# Substitutions in a nanobody directed at a Bacillaceae minor capsid protein

The target, a minor capsid protein from Bacillaceae or possibly one domain of it: MELVDKLIDTIEQRVTLNAPITSGILPKAPKAVCFRLIPSNLREAHLDDGRVYQLSFQILVKDSDQVAAMTTIENITNTLDHLTTADITLTDGQFVKCEVYTLPNFVEKTEHDEYIYTALFNAEYAKEV

The starting binder, a 120-residue nanobody: EVQLVESGGGLVQPGGSLTLSCAASGSTSSIQAMAWYRQAPGKKRELVAGITLGGMTPYMDSVKGRFTISRDNAKNSVYLQMNSLRAEDTAVYYCAALTLTSGGKLVYYWGQGTLVTVSS

Predicted starting complex, target first:
């Protein structure tokens, strides 16, 4: 999906990460950043014969360094929450915005002393029928 | 580069209180988080408390409810209020700053440490 690729590229270009972003599954490596799609909905069906779609996703950050994990998820969140129409160009449709839905929060400390933080986001894009 | 100067360590009786201070200077705009670590003799250095730009404040479990980290952005300083001190809190306390380098890496700068001794 083009929007997913563009979101990931934007994060990697603008944010200092502790690890490369993977999609879908959080790696077992001690440092990781994961982009994970979660259930999404059609946000607006009748806006001027166009449709506004919502792409919902999760970011997970894992690191044995708790301060680094927290800093990384915060920086990702700030970057995504400030995206506007000019930040992402789509070949089919128009990026509208990305907003944080759930602010960075602690998930768990693994048995290998790794700290996992997460945040949830909604990205909106418009397409004509 | 960032320089960190700690102060406020010393000898205190069990149940007492101390406030540690850390002043940052140099390239302070690069700071993403500040933290206190401690190292007791024969033990590994461990995170005591941290504070990020976004205001998240992790604490080690044994100090929750007793220690409070705070930040004064105008003075580029971080403080650790330590209450209800115990013998096991005896350690050298280090201020740390997690910074973002021009090369796009997260790098720690460390102070020289301040000794806290909790003893009757």
């Amino acid at each position: 999906m083009e929007l997913v690729d563009k979101l990931i590229d934007t994060i990697e270009q603008r944010v200092t990460l502790n690890a490369p972003i993977t999609s879908g599954i959080l790696p077992k490596a001690p440092k990781a950043v994961c982009f994970r799609l979660i259930p999404s909905n059609l946000r607006e069906a009748h806006l001027d014969d166009g449709r506004v779609y919502q792409l919902s996703f999760q970011i997970l950050v894992k690191d044995s360094d708790q301060v680094a994990a927290m800093t990384t998820i915060e920086n990702i969140t700030n970057t995504l929450d400030h995206l506007t129409t000019a930040d992402i160009t789509l070949t089919d449709g128009q990026f509208v915005k990305c907003e944080v839905y759930t602010l960075p929060n602690f998930v768990e400390k693994t048995e290998h002393d790794e700290y996992i933080y997460t945040a949830l986001f909604n990205a909106e894009y418009a397409k004509e029928v | 580069e960032v320089q960190l100067v700690e102060s406020g360590g010393g000898l205190v009786q069990p149940g007492g209180s101390l406030t540690l201070s850390c002043a940052a200077s140099g390239s302070t705009s690069s700071i993403q988080a500040m933290a206190w670590y401690r190292q007791a003799p024969g033990k590994k250095r461990e995170l005591v408390a941290g504070i990020t730009l976004g205001g998240m404040t992790p604490y080690m479990d044994s100090v929750k409810g007793r220690f409070t980290i705070s930040r004064d952005n105008a003075k580029n300083s971080v403080y650790l209020q330590m209450n209800s001190l115990r013998a096991e809190d005896t350690a050298v306390y280090y201020c740390a700053a997690l910074t973002l380098t021009s090369g796009g890496k997260l790098v720690y700068y460390w102070g020289q440490g301040t000794l806290v001794t909790v003893s009757s």

Residues are numbered sequentially along each chain, not by an antibody scheme. All structures and binding changes described here were computed, not measured.

The site centred on a target helix spanning Gln66 to Asn75, flanked by loops carrying Thr16, Asp65 and Pro104. Of the nanobody's binding loops, CDR1 met target Thr71 and Asn75, CDR2 covered Met70 and Glu74, and CDR3 reached Thr16, Asp65, Val67 and Ala68. The binder's framework residue Leu47 also rested on target Val67. Each mutant was made from, and compared with, the best design so far, called the incumbent.

## 1. L106Y

Binder Leu106, in CDR3, only grazed target Thr72. Replacing it with tyrosine was predicted to be advantageous, and this mutant became the incumbent. Tyr106 lay against target Ala68 and Thr71 and hydrogen-bonded to Thr72. The longer, hydroxyl-tipped side chain probably reached surface that leucine could not.

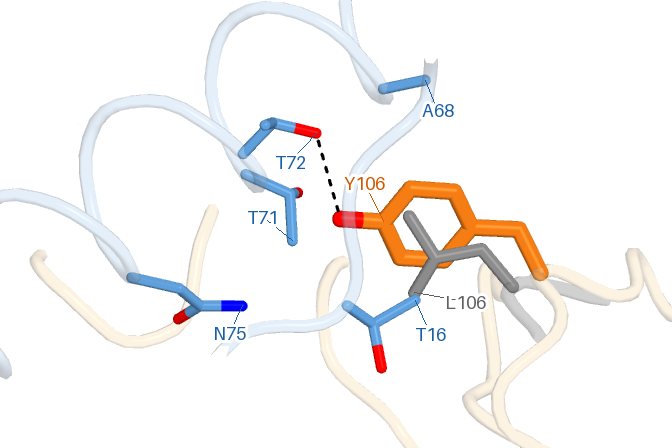
L106Y, with the old side chain in gray, the new one in orange, and target Thr16, Ala68, Thr71, Thr72 and Asn75 in blue. Only one of the repeated predictions is pictured each time, with dashes for its possible hydrogen bonds; a bond that most other predictions lack is treated as absent in the text.

## 2. G103K

Gly103, in the binder's CDR3, had no lasting contact with the target. Predicted binding was essentially unchanged with lysine, and the incumbent stayed. Lys103 found no steady partner either, which may explain why the added charge mattered so little.

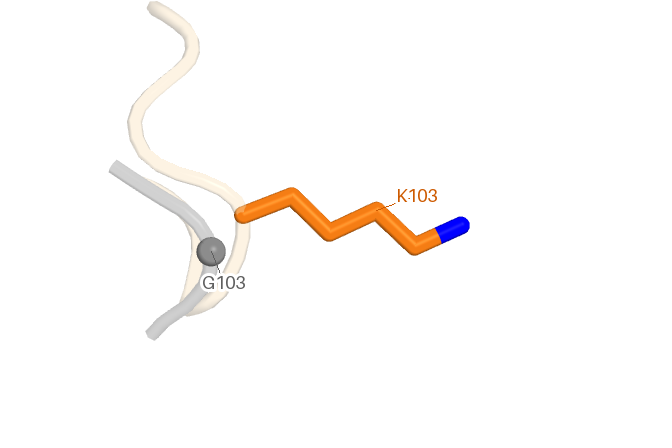
G103K, with no target residue near enough to be drawn.

## 3. Q32K

In CDR1, binder Gln32 rested on target Thr71 and hydrogen-bonded to Asn75. The substitution was expected to reduce affinity and was dropped. Lys32 kept the Thr71 contact but not the hydrogen bond. A neutral amide may suit this polar stretch of helix better than a charged amine.

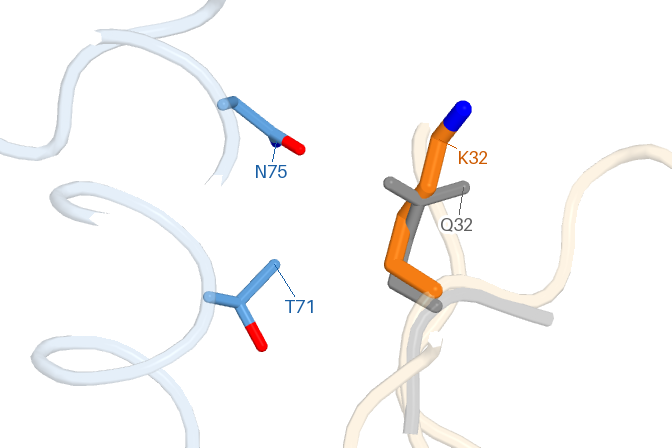
Q32K beside target Thr71 and Asn75.

## 4. L53K, L100M and G104Y

Binder Leu53, in CDR2, brushed target Glu74. In CDR3, Leu100 sat against target Thr16, which Gly104 scarcely reached. The predicted effect of the three substitutions was positive, and all were carried forward.

Lys53 remained peripheral, but Met100 spread across target Thr16, Leu17, Asn18 and Thr71. Tyr104 lay along the target loop from Leu17 to Pro20 and hydrogen-bonded to Glu12. Binder Tyr106 also shifted, leaving target Thr71 and Thr72 for Asn18, Lys31 and a hydrogen bond to Asp63. Wider coverage by CDR3 was the likely benefit, although this mutant could not assign credit to any one substitution.

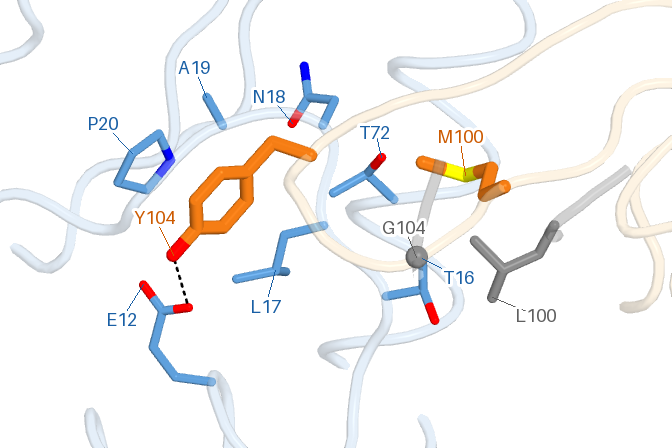
G104Y and L100M, with the old binder laid onto the new pose, near target Glu12, Thr16 to Pro20, and Thr72.

## 5. T57W, K105L and Y108H

Binder Thr57, in CDR2, made glancing contact with target Met70, as did CDR3's Lys105 with target Leu17. Tyr108, also in CDR3, leaned on target Asp65 and hydrogen-bonded to it. This mutant was expected to be a far weaker binder and was discarded. It could not be placed reliably on the target, so its contacts were unknown. Disturbing the Asp65 interaction was one possible cause, but any of the substitutions could have contributed.

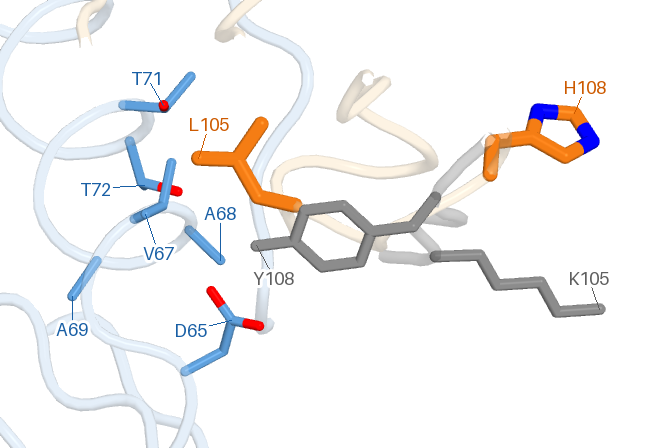
K105L and Y108H, with the mutant laid onto the earlier design's pose, near target Asp65, Val67, Ala68 and Thr71.

## 6. Y104I

Binder Tyr104 covered the target's Leu17 to Pro20 loop and hydrogen-bonded to Glu12. Predicted binding was weaker with isoleucine, so tyrosine stayed. Ile104 merely skimmed target Thr16, binder Met100 lost target Leu17, Asn18 and Thr71, and binder Tyr106 regained Thr71 and Thr72 on the helix. Tyrosine's ring and hydroxyl apparently anchored this part of CDR3 and helped position its neighbours.

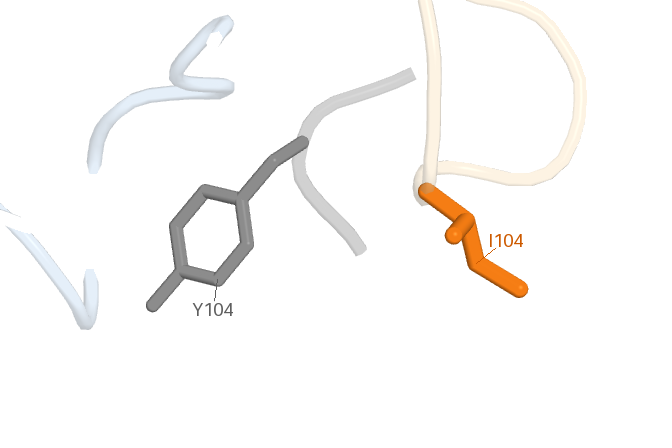
Y104I, with the old binder laid onto the new pose and no target residue close enough to be drawn.

## 7. M56G

Met56, in the binder's CDR2, touched target Met70, Glu74, Pro104 and Tyr117. Removing its side chain was predicted to be tolerated, but with no clear gain the incumbent stood. The Gly56 backbone hydrogen-bonded to target Glu74, while that of binder Gly54 ceased to. Binder Thr52 settled against Glu74, and binder Leu47 left target Gln66. The rearrangement around Glu74 may have offset the lost packing.

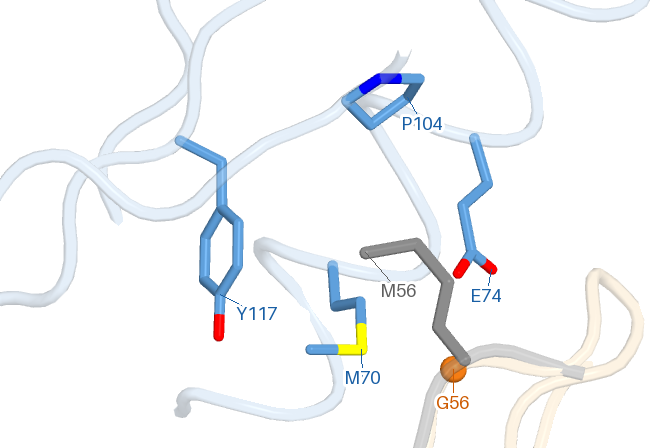
M56G among target Met70, Glu74, Pro104 and Tyr117.

## 8. Y108R

Binder Tyr108 engaged target Asp65 through both packing and a hydrogen bond. Arginine was predicted to be damaging and was not kept. Arg108 formed a salt bridge with Asp65, but charged groups must shed water to pair, and the bridge perhaps repaid neither that cost nor the loss of the ring.

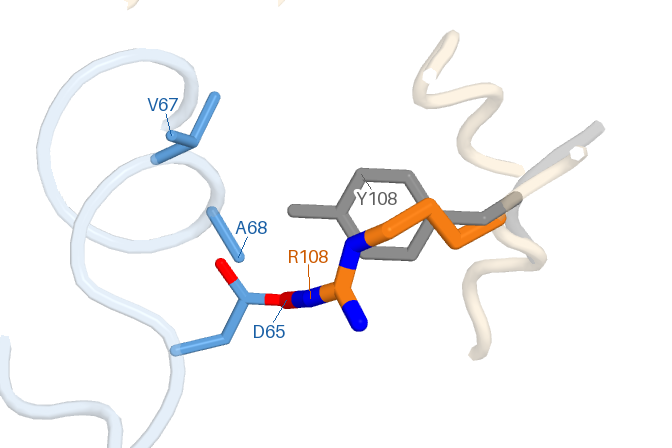
Y108R beside target Asp65, Val67 and Ala68.

## 9. P58A

In CDR2, binder Pro58 lay against target Gln66 and Met70. Alanine was expected to enhance affinity, and this mutant became the incumbent. Ala58 kept the same partners, while binder Thr52 gained packing against target Glu74 and binder Met56 reached target Ile73. Binder Gln32 lost its hydrogen bond to target Asn75, and binder Leu47 its contact with target Gln66.

These exchanges did not clearly explain the result, though removing proline's backbone constraint may have let CDR2 settle better. They did suggest that the Asn75 bond was dispensable.

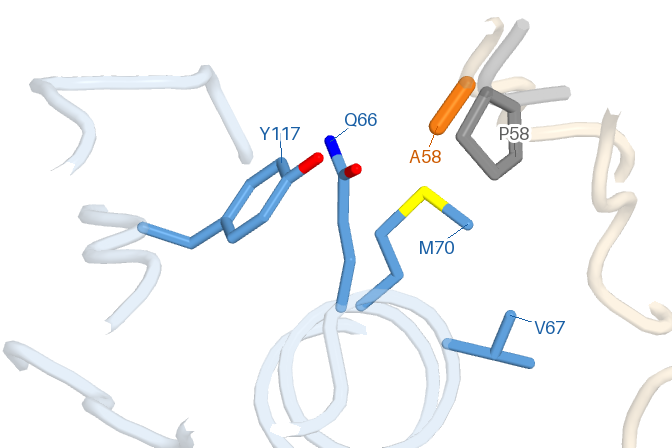
P58A near target Gln66, Val67, Met70 and Tyr117.

## 10. Q32S, M56T and Y106D

Binder Gln32 touched target Thr71, and binder Met56 touched target Met70, Ile73, Pro104 and Tyr117. Binder Tyr106 sat among target Asn18, Lys31, Asp63, Asp65 and Ala68, hydrogen-bonding to Asp63. The predicted effect was strongly negative, and none of the substitutions was kept.

Ser32 hardly reached Thr71, and Thr56 traded methionine's packing for a hydrogen bond to target Glu74. Asp106 formed a salt bridge with Lys31 but lay close to the like charges of Asp63 and Asp65. Binder Leu98, Met100 and Tyr104 also lost interactions, including the hydrogen bond to target Glu12. Charge repulsion was a plausible contributor, although it could not be separated from the other changes.

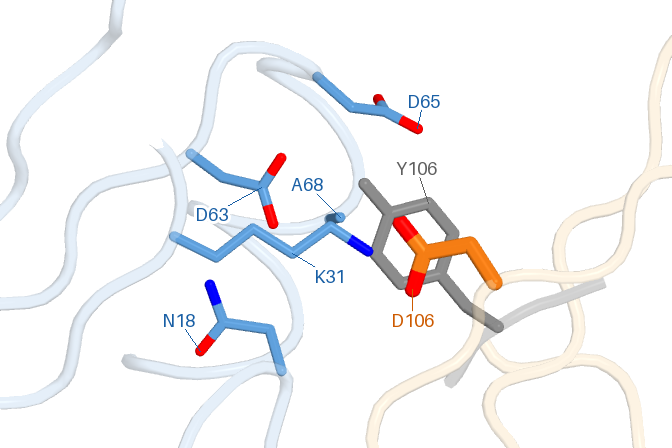
Y106D among target Asn18, Lys31, Asp63, Asp65 and Ala68.

## 11. Q32L

In the incumbent, binder Gln32 rested on target Thr71. The leucine mutant was expected to be a weaker binder and was set aside. Leu32 still met Thr71, but CDR3 shifted: Leu98 left target Ala68, Met100 left target Leu17 and Asn18, and Tyr106 picked up target Thr71 and Thr72. With no Asn75 bond left to lose, the cost may have been indirect, with glutamine better supporting the neighbouring loop.

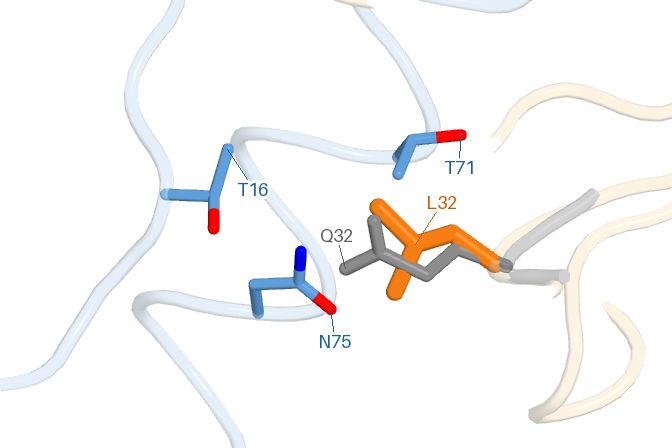
Q32L near target Thr16, Thr71 and Asn75.

## 12. T52Y

Binder Thr52, in CDR2, fitted against target Met70 and Glu74 and hydrogen-bonded to the latter. Predicted binding was far weaker with tyrosine, and threonine was retained. Tyr52 contacted target Val67, Met70 and Thr71 but made no bond to Glu74. Binder Met56 lost target Ile73 and Tyr117, and binder Ala58 lost target Gln66. The ring was probably too bulky here, and gains elsewhere, including a backbone hydrogen bond from binder Lys53 to Glu74, did not compensate.

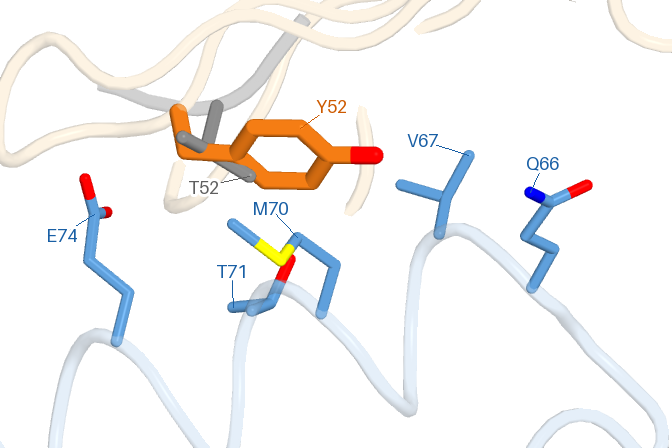
T52Y against target Gln66, Val67, Met70, Thr71 and Glu74.

## 13. Y106L

This substitution restored the starting residue where binder Tyr106 touched target Asn18, Lys31, Asp63, Asp65 and Ala68. The reversal was predicted to be damaging, so tyrosine remained. Leu106 kept only Ala68. Binder Thr52 and Met56 lost some packing, although binder Gln32 regained its bond to target Asn75. As the first mutant had suggested, tyrosine's reach and hydroxyl seemed better matched to these polar surroundings.

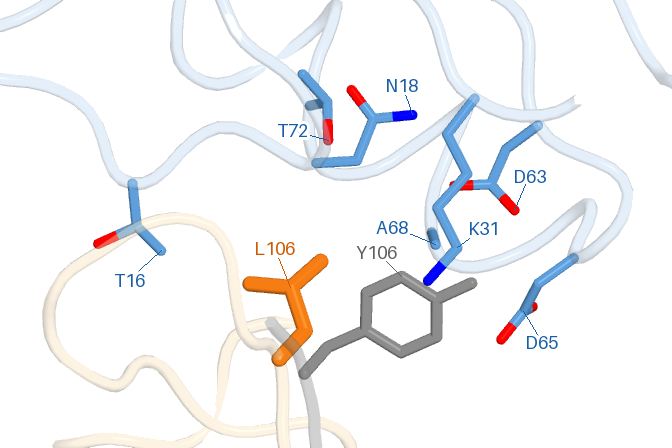
Y106L with nearby target residues, including Asn18, Lys31, Asp63, Asp65 and Ala68.

## 14. T101K

Thr101, in the binder's CDR3, lightly brushed target Thr16 and Leu17. The predicted effect of lysine was neutral, and the incumbent was unchanged. Lys101 made the same marginal contacts, suggesting that its extra length and charge were accommodated in solvent.

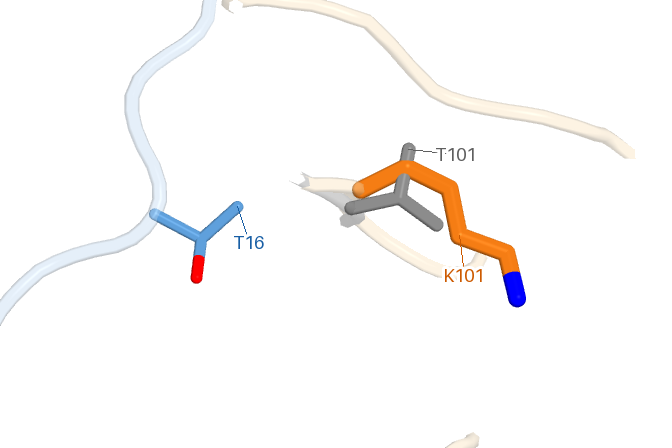
T101K near target Thr16.

## 15. T52I

Binder Thr52 lay on target Met70 and Glu74, with a hydrogen bond to the glutamate. Isoleucine was expected to reduce affinity and was not adopted. Ile52 touched target Met70, Thr71 and Glu74, but neither it nor binder Gly54 hydrogen-bonded to Glu74, and binder Met56 lost target Ile73. Isoleucine is branched like threonine but larger and without a hydroxyl, so this result, like T52Y, pointed to a preference for a small hydrogen-bonding side chain.

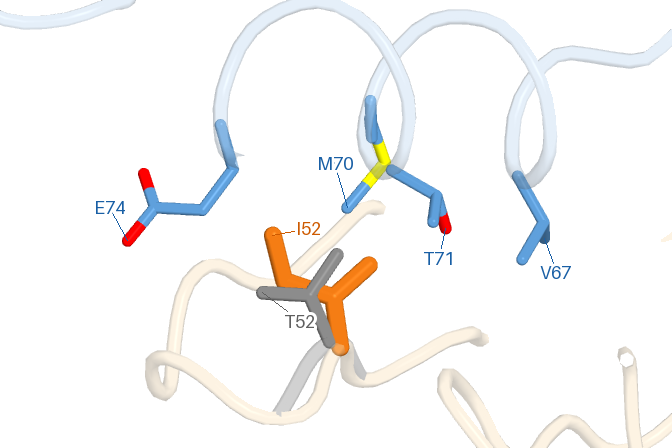
T52I against target Val67, Met70, Thr71 and Glu74.

## The final design

The best design was mutant 9, carrying L53K, P58A, L100M, G104Y and L106Y. Its predicted binding was far stronger than that of the starting nanobody, and its interface was modelled with confidence.

Its sequence: EVQLVESGGGLVQPGGSLTLSCAASGSTSSIQAMAWYRQAPGKKRELVAGITKGGMTAYMDSVKGRFTISRDNAKNSVYLQMNSLRAEDTAVYYCAALTMTSGYKYVYYWGQGTLVTVSS

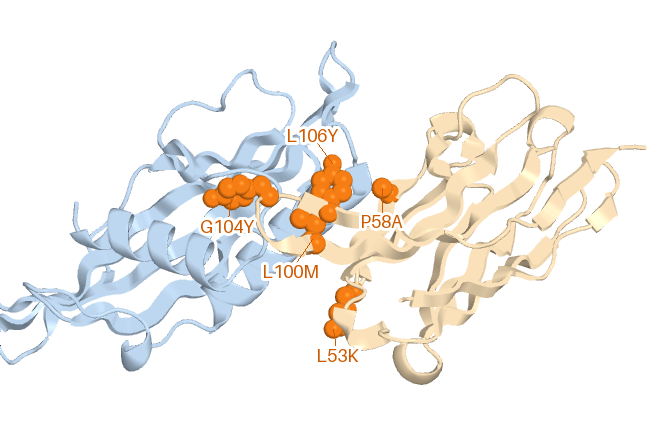
The final complex, with the target in pale blue, the binder in pale orange, and side chains that differ from the start as orange spheres.

## What the predictions favored

The predictions favored a CDR3 that met the target's acidic residues with tyrosines: Tyr104 at Glu12 and the Leu17 to Pro20 loop, Tyr106 at Asp63, and Tyr108 at Asp65. Each outperformed the single replacement tried, probably by combining packing with a hydrogen bond. Binder Leu98 and Met100 added nonpolar packing over the helix and adjacent loop, though neither was tested alone.

In CDR2, the preference was for small, polar Thr52 bonded to target Glu74, and for alanine over proline at position 58 beside target Met70. In CDR1, neutral, polar Gln32 was favored next to target Thr71. Binder positions 56, 101 and 103 tolerated the single substitutions tried, without clear gain.

The predictions argued against larger side chains at binder position 52, aliphatic ones at 104 or 106, arginine at 108, and lysine or leucine at 32. Less certainly, they also disfavored a negative charge at binder position 106, beside target Asp63 and Asp65.